The target is a protein from the mushroom family Agaricaceae that contains a ubiquitin-like protease domain. The site on it combines helices and loops, with exposed nonpolar side chains lying among acidic ones and a few arginines. The binder is a helical minibinder of 63 residues.

Target sequence: MSATRPPTPTRNIPAGTFPIILAQFDQPHGGEHWTLNVVESPECIHTFEIRGNRDSYTYVYDRMKNLDRVGSYRGGCHVGNVPKDKVEEMRHKLKEVIINKQEPRWNQRVWVLDAVKILKDEGWAYTGLNEAFTRRELQKDMARWNLVEDTVYERLLQEIETGRPVSAAPVTLGAEEEVTASPTAAPKAKS

Starting binder sequence: NKPGLSPKENVEREKRMLEIKQEVRELRRKRALLQSKGSPEALAEAARLAERIAALLAEHAAL

In silico complex, binder last:
Amino acid sequence: MSATRPPTPTRNIPAGTFPIILAQFDQPHGGEHWTLNVVESPECIHTFEIRGNRDSYTYVYDRMKNLDRVGSYRGGCHVGNVPKDKVEEMRHKLKEVIINKQEPRWNQRVWVLDAVKILKDEGWAYTGLNEAFTRRELQKDMARWNLVEDTVYERLLQEIETGRPVSAAPVTLGAEEEVTASPTAAPKAKS
Amino acid sequence: NKPGLSPKENVEREKRMLEIKQEVRELRRKRALLQSKGSPEALAEAARLAERIAALLAEHAAL
């Protein structure tokens, strides 16, 4: 008789995939810099971003270690999961996202939102993800960072290393943001 | 910035706060791995890490 056993927690990272995190970084002049990050391990994080300013915007792919060790790191948002054998394809698809220097409102964060649309089309990002949801999740995770709680990166990395999902710490942002618990489960990935 | 501190003191405070955050996150990862291993030795070490985490969080709160 095993009726007292707790149910198995739902994984945030489907088997055969790596999680994709939109990470935000504090900037000296204000606002946040955004990157997309495929977390294979703490020693191998594939990063995708726009660097530069309006005159020099360029797409950069790089490999990083220990995302949370970057001093300006301020949490993130779990936007999806990519099949392990599709990381190189993702790298090439994101290179094709338009760098729109002519549009005054375009910047590196708009690039990330456009990149997420490409990832949604591939089935690698959460289909319900939109800018408003993303910004709300980023704000919650920044609050976790401020409170010395685990951010999405630490929770997902822990799931990678132990095989056990970790629940997000609750965060109260304001009256309009106290509506019932936000789902912390990863969006369903499609291949 | 914290009121009553010089610019240099606020820089050092913020540096220490970031160091604490980074160390707490690393210790939580180590503790979780030890807890998943589950041997008596691993659980004893996890408990020592929990005490260190509590001390760091207390220091952070005092800054």

All structures and binding changes here are computed by a model, and none is measured. Each mutant is compared with the parent sequence, meaning the best design up to that point.

## Mutant 1: Ser36 to Tyr

The Ser36 to Tyr mutant shows far poorer predicted binding. Ser36, in the binder's first helix, only grazes target Thr162 and Arg164. With tyrosine, the model cannot place the binder reliably, perhaps because the ring is too large for this spot. Serine stays.

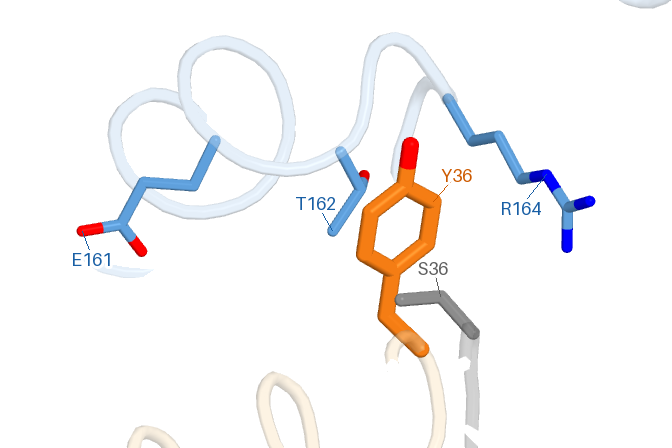
Ser36 to Tyr, with the old side chain in gray, the new one in orange, and target Glu161, Thr162 and Arg164 in blue. Dashes in these pictures mark polar contacts in a single prediction; the description keeps to bonds found in a majority of the models.

## Mutant 2: Arg28 to Tyr

Changing Arg28 to Tyr makes the predicted hold on the target much looser. From the first helix, Arg28 hydrogen bonds to the backbone of target Val148 and forms a salt bridge with target Asp150. Tyrosine lacks the positive charge, which may explain why no dependable complex emerges. The substitution is dropped.

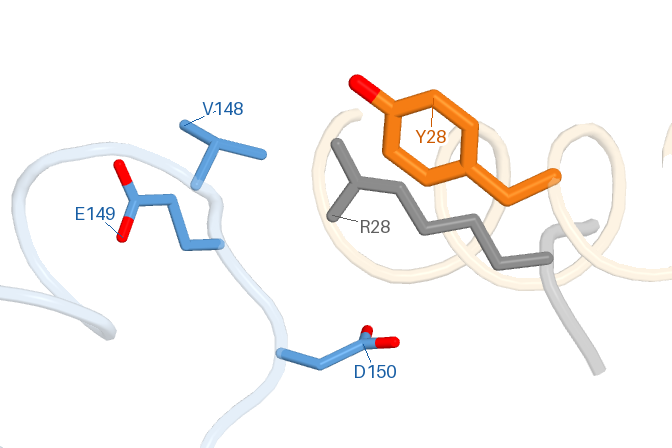
Arg28 to Tyr beside target Val148, Glu149 and Asp150.

## Mutant 3: Arg28 to Glu

Incorporating Arg28 to Glu is expected to reduce affinity sharply. The binder's placement again becomes uncertain. Glutamate cannot donate the hydrogen bond to the target backbone, and it probably repels target Asp150, arginine's former partner. The parent sequence keeps Arg28.

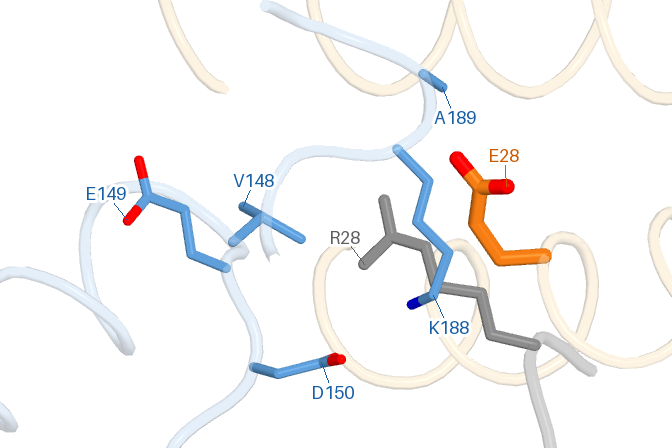
Arg28 to Glu with target Val148, Glu149, Asp150, Lys188 and Ala189.

## Mutant 4: Arg29 to Tyr

With Arg29 to Tyr, the binder is predicted to grip the target far worse. Arg29, in the first helix, lies against target Leu157 and Glu161 and pairs with the latter's charge. The mutant has no convincing bound arrangement, plausibly because a neutral ring cannot replace that salt bridge. Arg29 is retained.

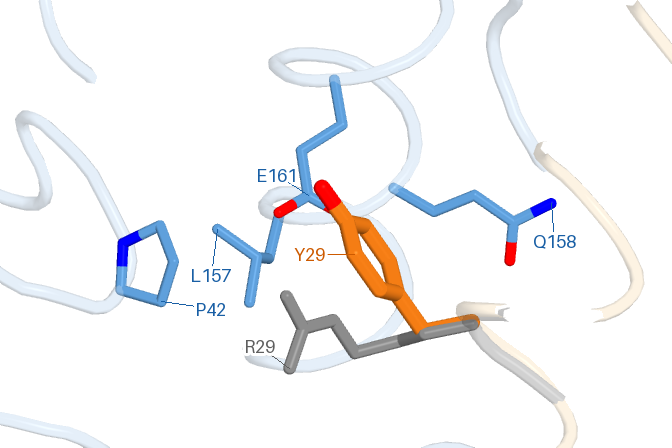
Arg29 to Tyr, overlaid on the parent's pose, near target Pro42, Leu157, Gln158 and Glu161.

## Mutant 5: Ser36 to Val

The Ser36 to Val mutant shows better computed binding. Valine rests against target Thr162 and Arg164, which serine hardly reaches, although binder Gln22 loses its hydrogen bond to the backbone of target Arg69. Taken with the tyrosine result, this suggests room for a modest amount of nonpolar bulk. Val36 enters the parent sequence.

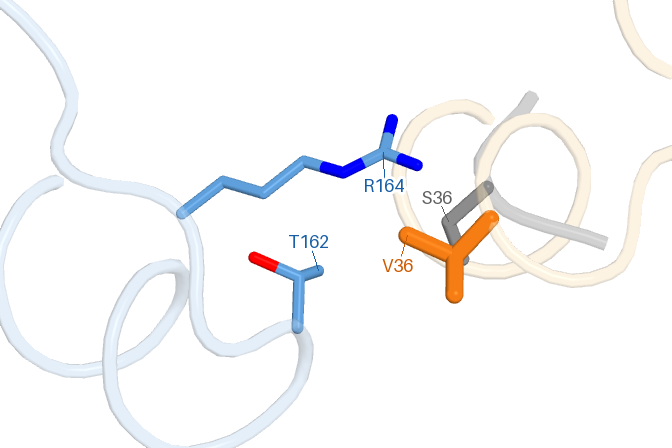
Ser36 to Val next to target Thr162 and Arg164.

## Mutant 6: Lys21 to Leu

Changing Lys21 to Leu greatly loosens the modelled hold. In the parent, this first-helix lysine lies along target Trp145 and Val148 and hydrogen bonds to the Trp145 backbone. Leucine leaves the docking unresolved. Shorter, branched and without a polar tip, it may be unable to cover the same surface. Lys21 stays.

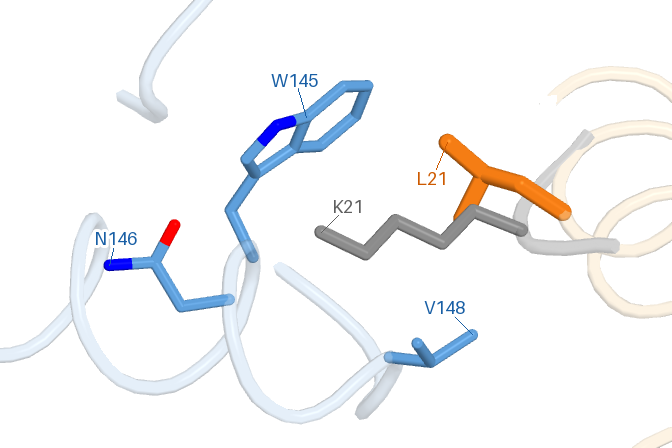
Lys21 to Leu beside target Trp145, Asn146 and Val148.

## Mutant 7: Arg25 to Val

Incorporating Arg25 to Val is predicted to boost affinity. This first-helix position gives up its salt bridge with target Glu154 but still touches that residue. Elsewhere, binder Gln22 settles against target Arg69 and regains its hydrogen bond there, while binder Lys21 loses its bond to the backbone of target Trp145.

These trades do not clearly explain the gain, though a compact side chain may let the helix seat better. Val25 is carried forward.

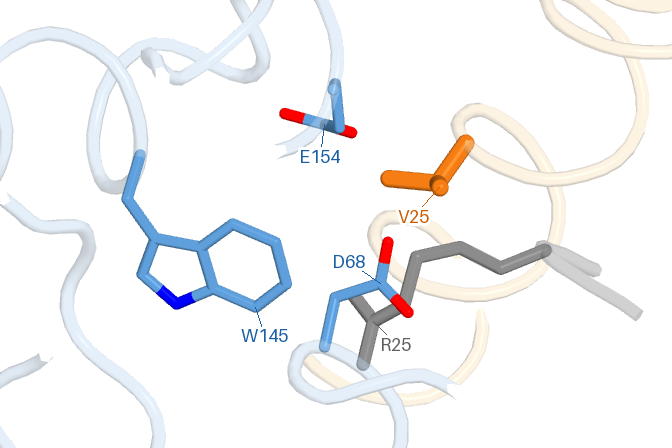
Arg25 to Val with target Asp68, Trp145 and Glu154.

## Mutant 8: Leu33 to Gln

With Leu33 to Gln, the binder's predicted grip is worse. Leucine, in the first helix, leans on target Glu161, whereas glutamine hydrogen bonds to it. An exposed hydrogen bond competes with water, so it may not repay the lost packing. The parent sequence keeps Leu33.

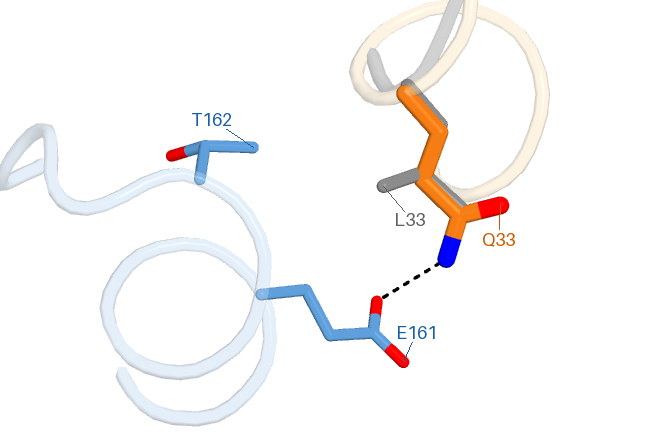
Leu33 to Gln near target Glu161 and Thr162.

## Mutant 9: Val36 to Ile

The Val36 to Ile mutant shows poorer binding in the model. Isoleucine meets target Thr162 and Arg164 as valine does, but binder Lys21 loses touch with target Asn146, and binder Arg29 with target Pro42. The extra carbon may nudge the helix enough to disturb distant contacts. Val36 remains.

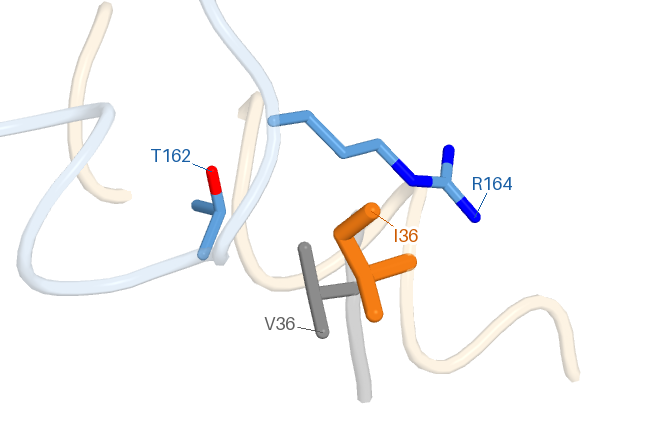
Val36 to Ile next to target Thr162 and Arg164.

## Mutant 10: Lys21 to Tyr

Changing Lys21 to Tyr leaves the predicted hold neither clearly tighter nor looser. The ring keeps contact with target Trp145 and Val148 and exchanges target Asn146 for Tyr73. The binder shifts, and its Arg28 moves its salt bridge from target Asp150 to Glu154. Tyrosine may supply the reach that leucine lacks, but it offers no advantage, so Lys21 stays.

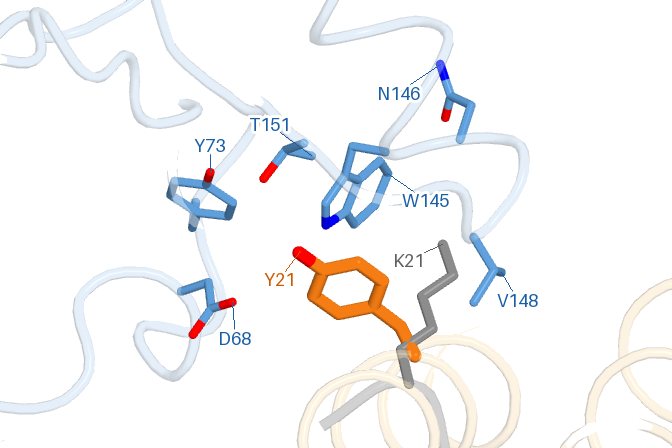
Lys21 to Tyr among target residues including Tyr73, Trp145, Asn146 and Val148.

## Mutant 11: Arg29 to Glu

Incorporating Arg29 to Glu is expected to cut affinity severely. Arginine touches target Pro42 and forms a salt bridge with target Glu161, whereas glutamate yields no trustworthy complex. Repulsion from Glu161 is a likely cause, and both replacements tried here point to a need for positive charge. Arg29 is kept.

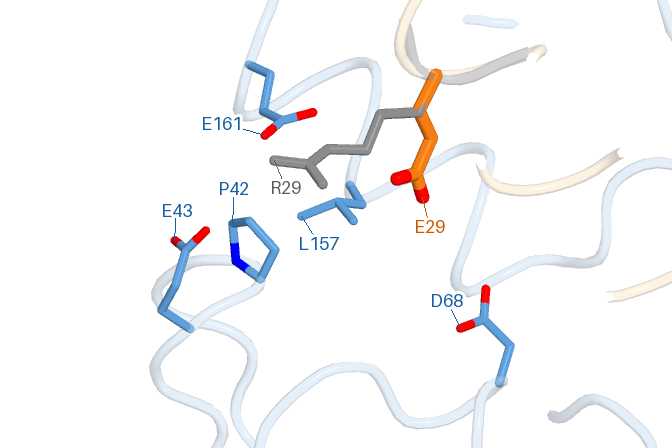
Arg29 to Glu, overlaid on the parent's pose, with target Pro42, Glu43, Asp68, Leu157 and Glu161.

## Mutant 12: His60 to Glu

With His60 to Glu, the modelled binder grips the target far worse. His60, in the second helix, sits against target Val148, but glutamate finds no lasting partner. The binder shifts, and its Lys21 leaves target Trp145, Asn146 and Val148 to lie near the like charge of target Arg74.

New contacts, from binder Val25 to target Arg69 and binder Arg28 to target Trp145, apparently do not compensate. An acid may be poorly suited beside this already acidic target loop. His60 stays.

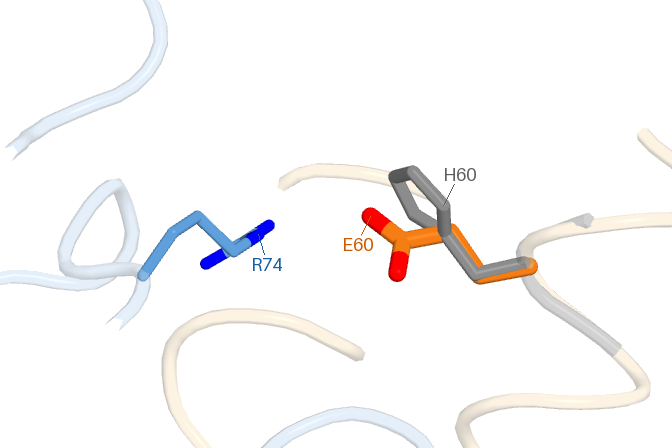
His60 to Glu, with the parent binder overlaid on the mutant's pose and target Arg74 drawn.

## Mutant 13: Leu57 to Lys

The Leu57 to Lys mutant shows better predicted binding. From the second helix, lysine preserves leucine's contact with target Val148 and adds a salt bridge to target Glu149. A hydrocarbon stem ending in a positive charge seems well matched to these neighbours.

Binder Arg28 also switches its salt bridge from target Asp150 to Glu154 while nestling against both, and binder Leu33 parts from target Glu161, so the new bridge may not be the whole explanation. Lys57 joins the parent sequence.

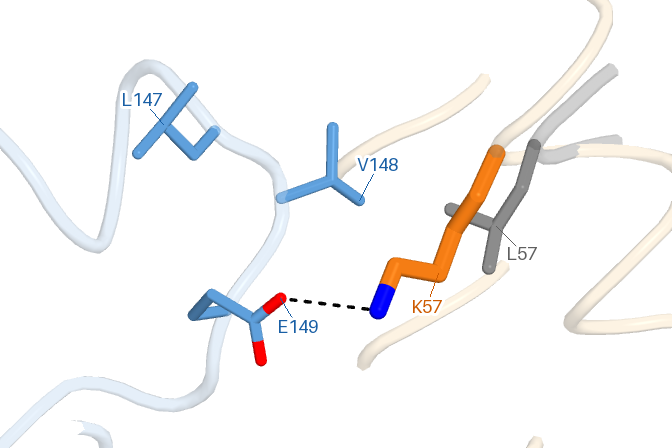
Leu57 to Lys beside target Leu147, Val148 and Glu149.

## Mutant 14: Gln35 to Ile

Changing Gln35 to Ile has little effect on the computed hold. Either side chain merely brushes target Arg164, although in the mutant binder Arg28 fits less closely against target Glu154. This first-helix position is probably too peripheral for the substitution to matter. Gln35 remains.

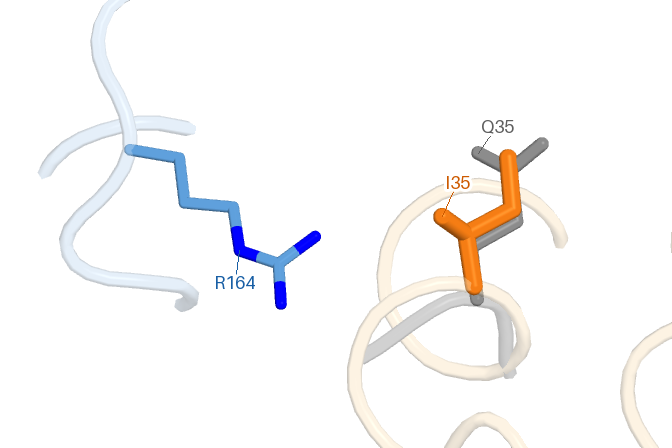
Gln35 to Ile near target Arg164.

## Mutant 15: Lys57 to Arg

Incorporating Lys57 to Arg is not predicted to alter affinity appreciably. Arginine keeps the contact with target Val148 and the salt bridge with Glu149, and adds hydrogen bonds to the target backbone at Leu147 and Val148. Binder Glu26 also pairs with target Arg69. The added bonds bring no evident benefit, which suggests that lysine already supplies what matters here. Lys57 stays.

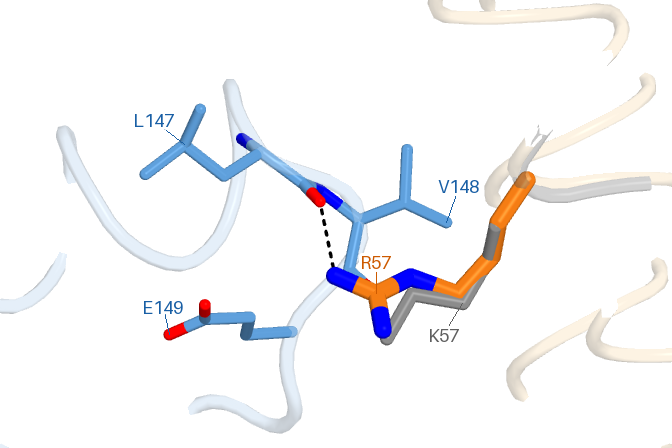
Lys57 to Arg with target Leu147, Val148 and Glu149.

## Mutant 16: Arg28 to Ala

With Arg28 to Ala, the binder is expected to grip the target far worse. Arginine bonds to the backbone of target Val148, lies against Glu149 and Asp150, and forms a salt bridge with Glu154. Alanine only skims target Asp150 and Gln158. Because alanine adds neither bulk nor charge, the loss most likely reflects the value of arginine's own contacts. Arg28 is retained.

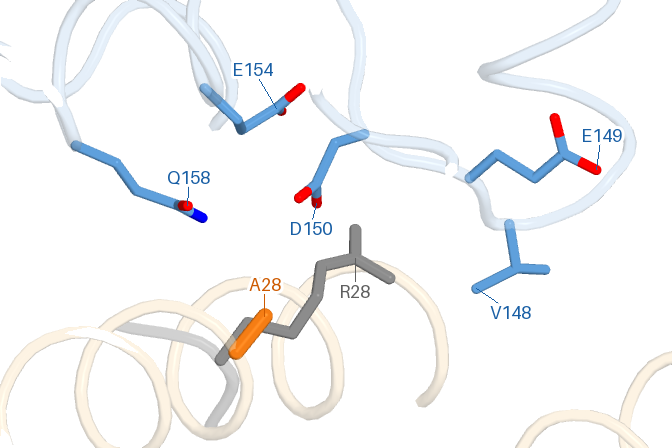
Arg28 to Ala among target Val148, Glu149, Asp150, Glu154 and Gln158.

## The resulting design

The best design carries Arg25 to Val, Ser36 to Val and Leu57 to Lys. It is predicted to bind far better than the starting sequence, and its interface is modelled with confidence.

Final binder sequence: NKPGLSPKENVEREKRMLEIKQEVVELRRKRALLQVKGSPEALAEAARLAERIAALKAEHAAL

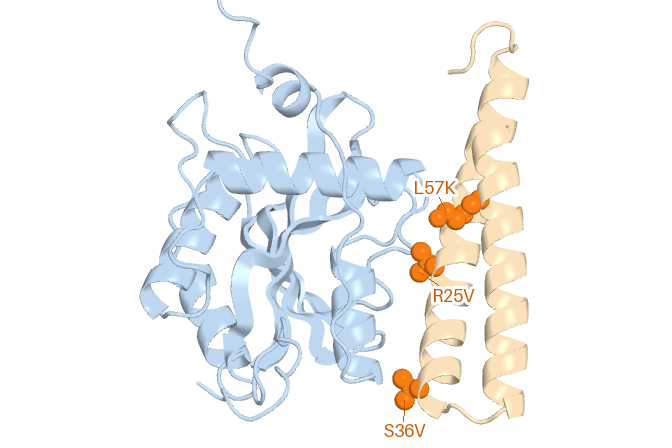
The final complex, with the target in pale blue, the binder in pale orange, and side chains that differ from the start as orange spheres.

## What this target wants from a binder

The predictions favor long, positive side chains at particular binder positions: Arg28 facing the target's Val148 backbone, Asp150 and Glu154; Arg29 facing target Glu161; and lysine or arginine at 57 facing target Glu149. Not every salt bridge is worth keeping, however, since valine outperforms arginine at binder position 25.

They also favor surrounding target Val148 from both helices, with binder Lys21, Val24, Lys57 and His60. Binder position 21, which also covers target Trp145, appears to need reach and perhaps a polar tip, accepting lysine or tyrosine but not leucine. At binder position 36, valine suits target Thr162 and Arg164 better than the smaller serine or the larger isoleucine and tyrosine.

The predictions argue against giving up the binder's Arg28 or Arg29, placing glutamate at 28, 29 or 60, and trading Leu33 for glutamine. An added hydrogen bond is not, on its own, a reason to expect tighter binding.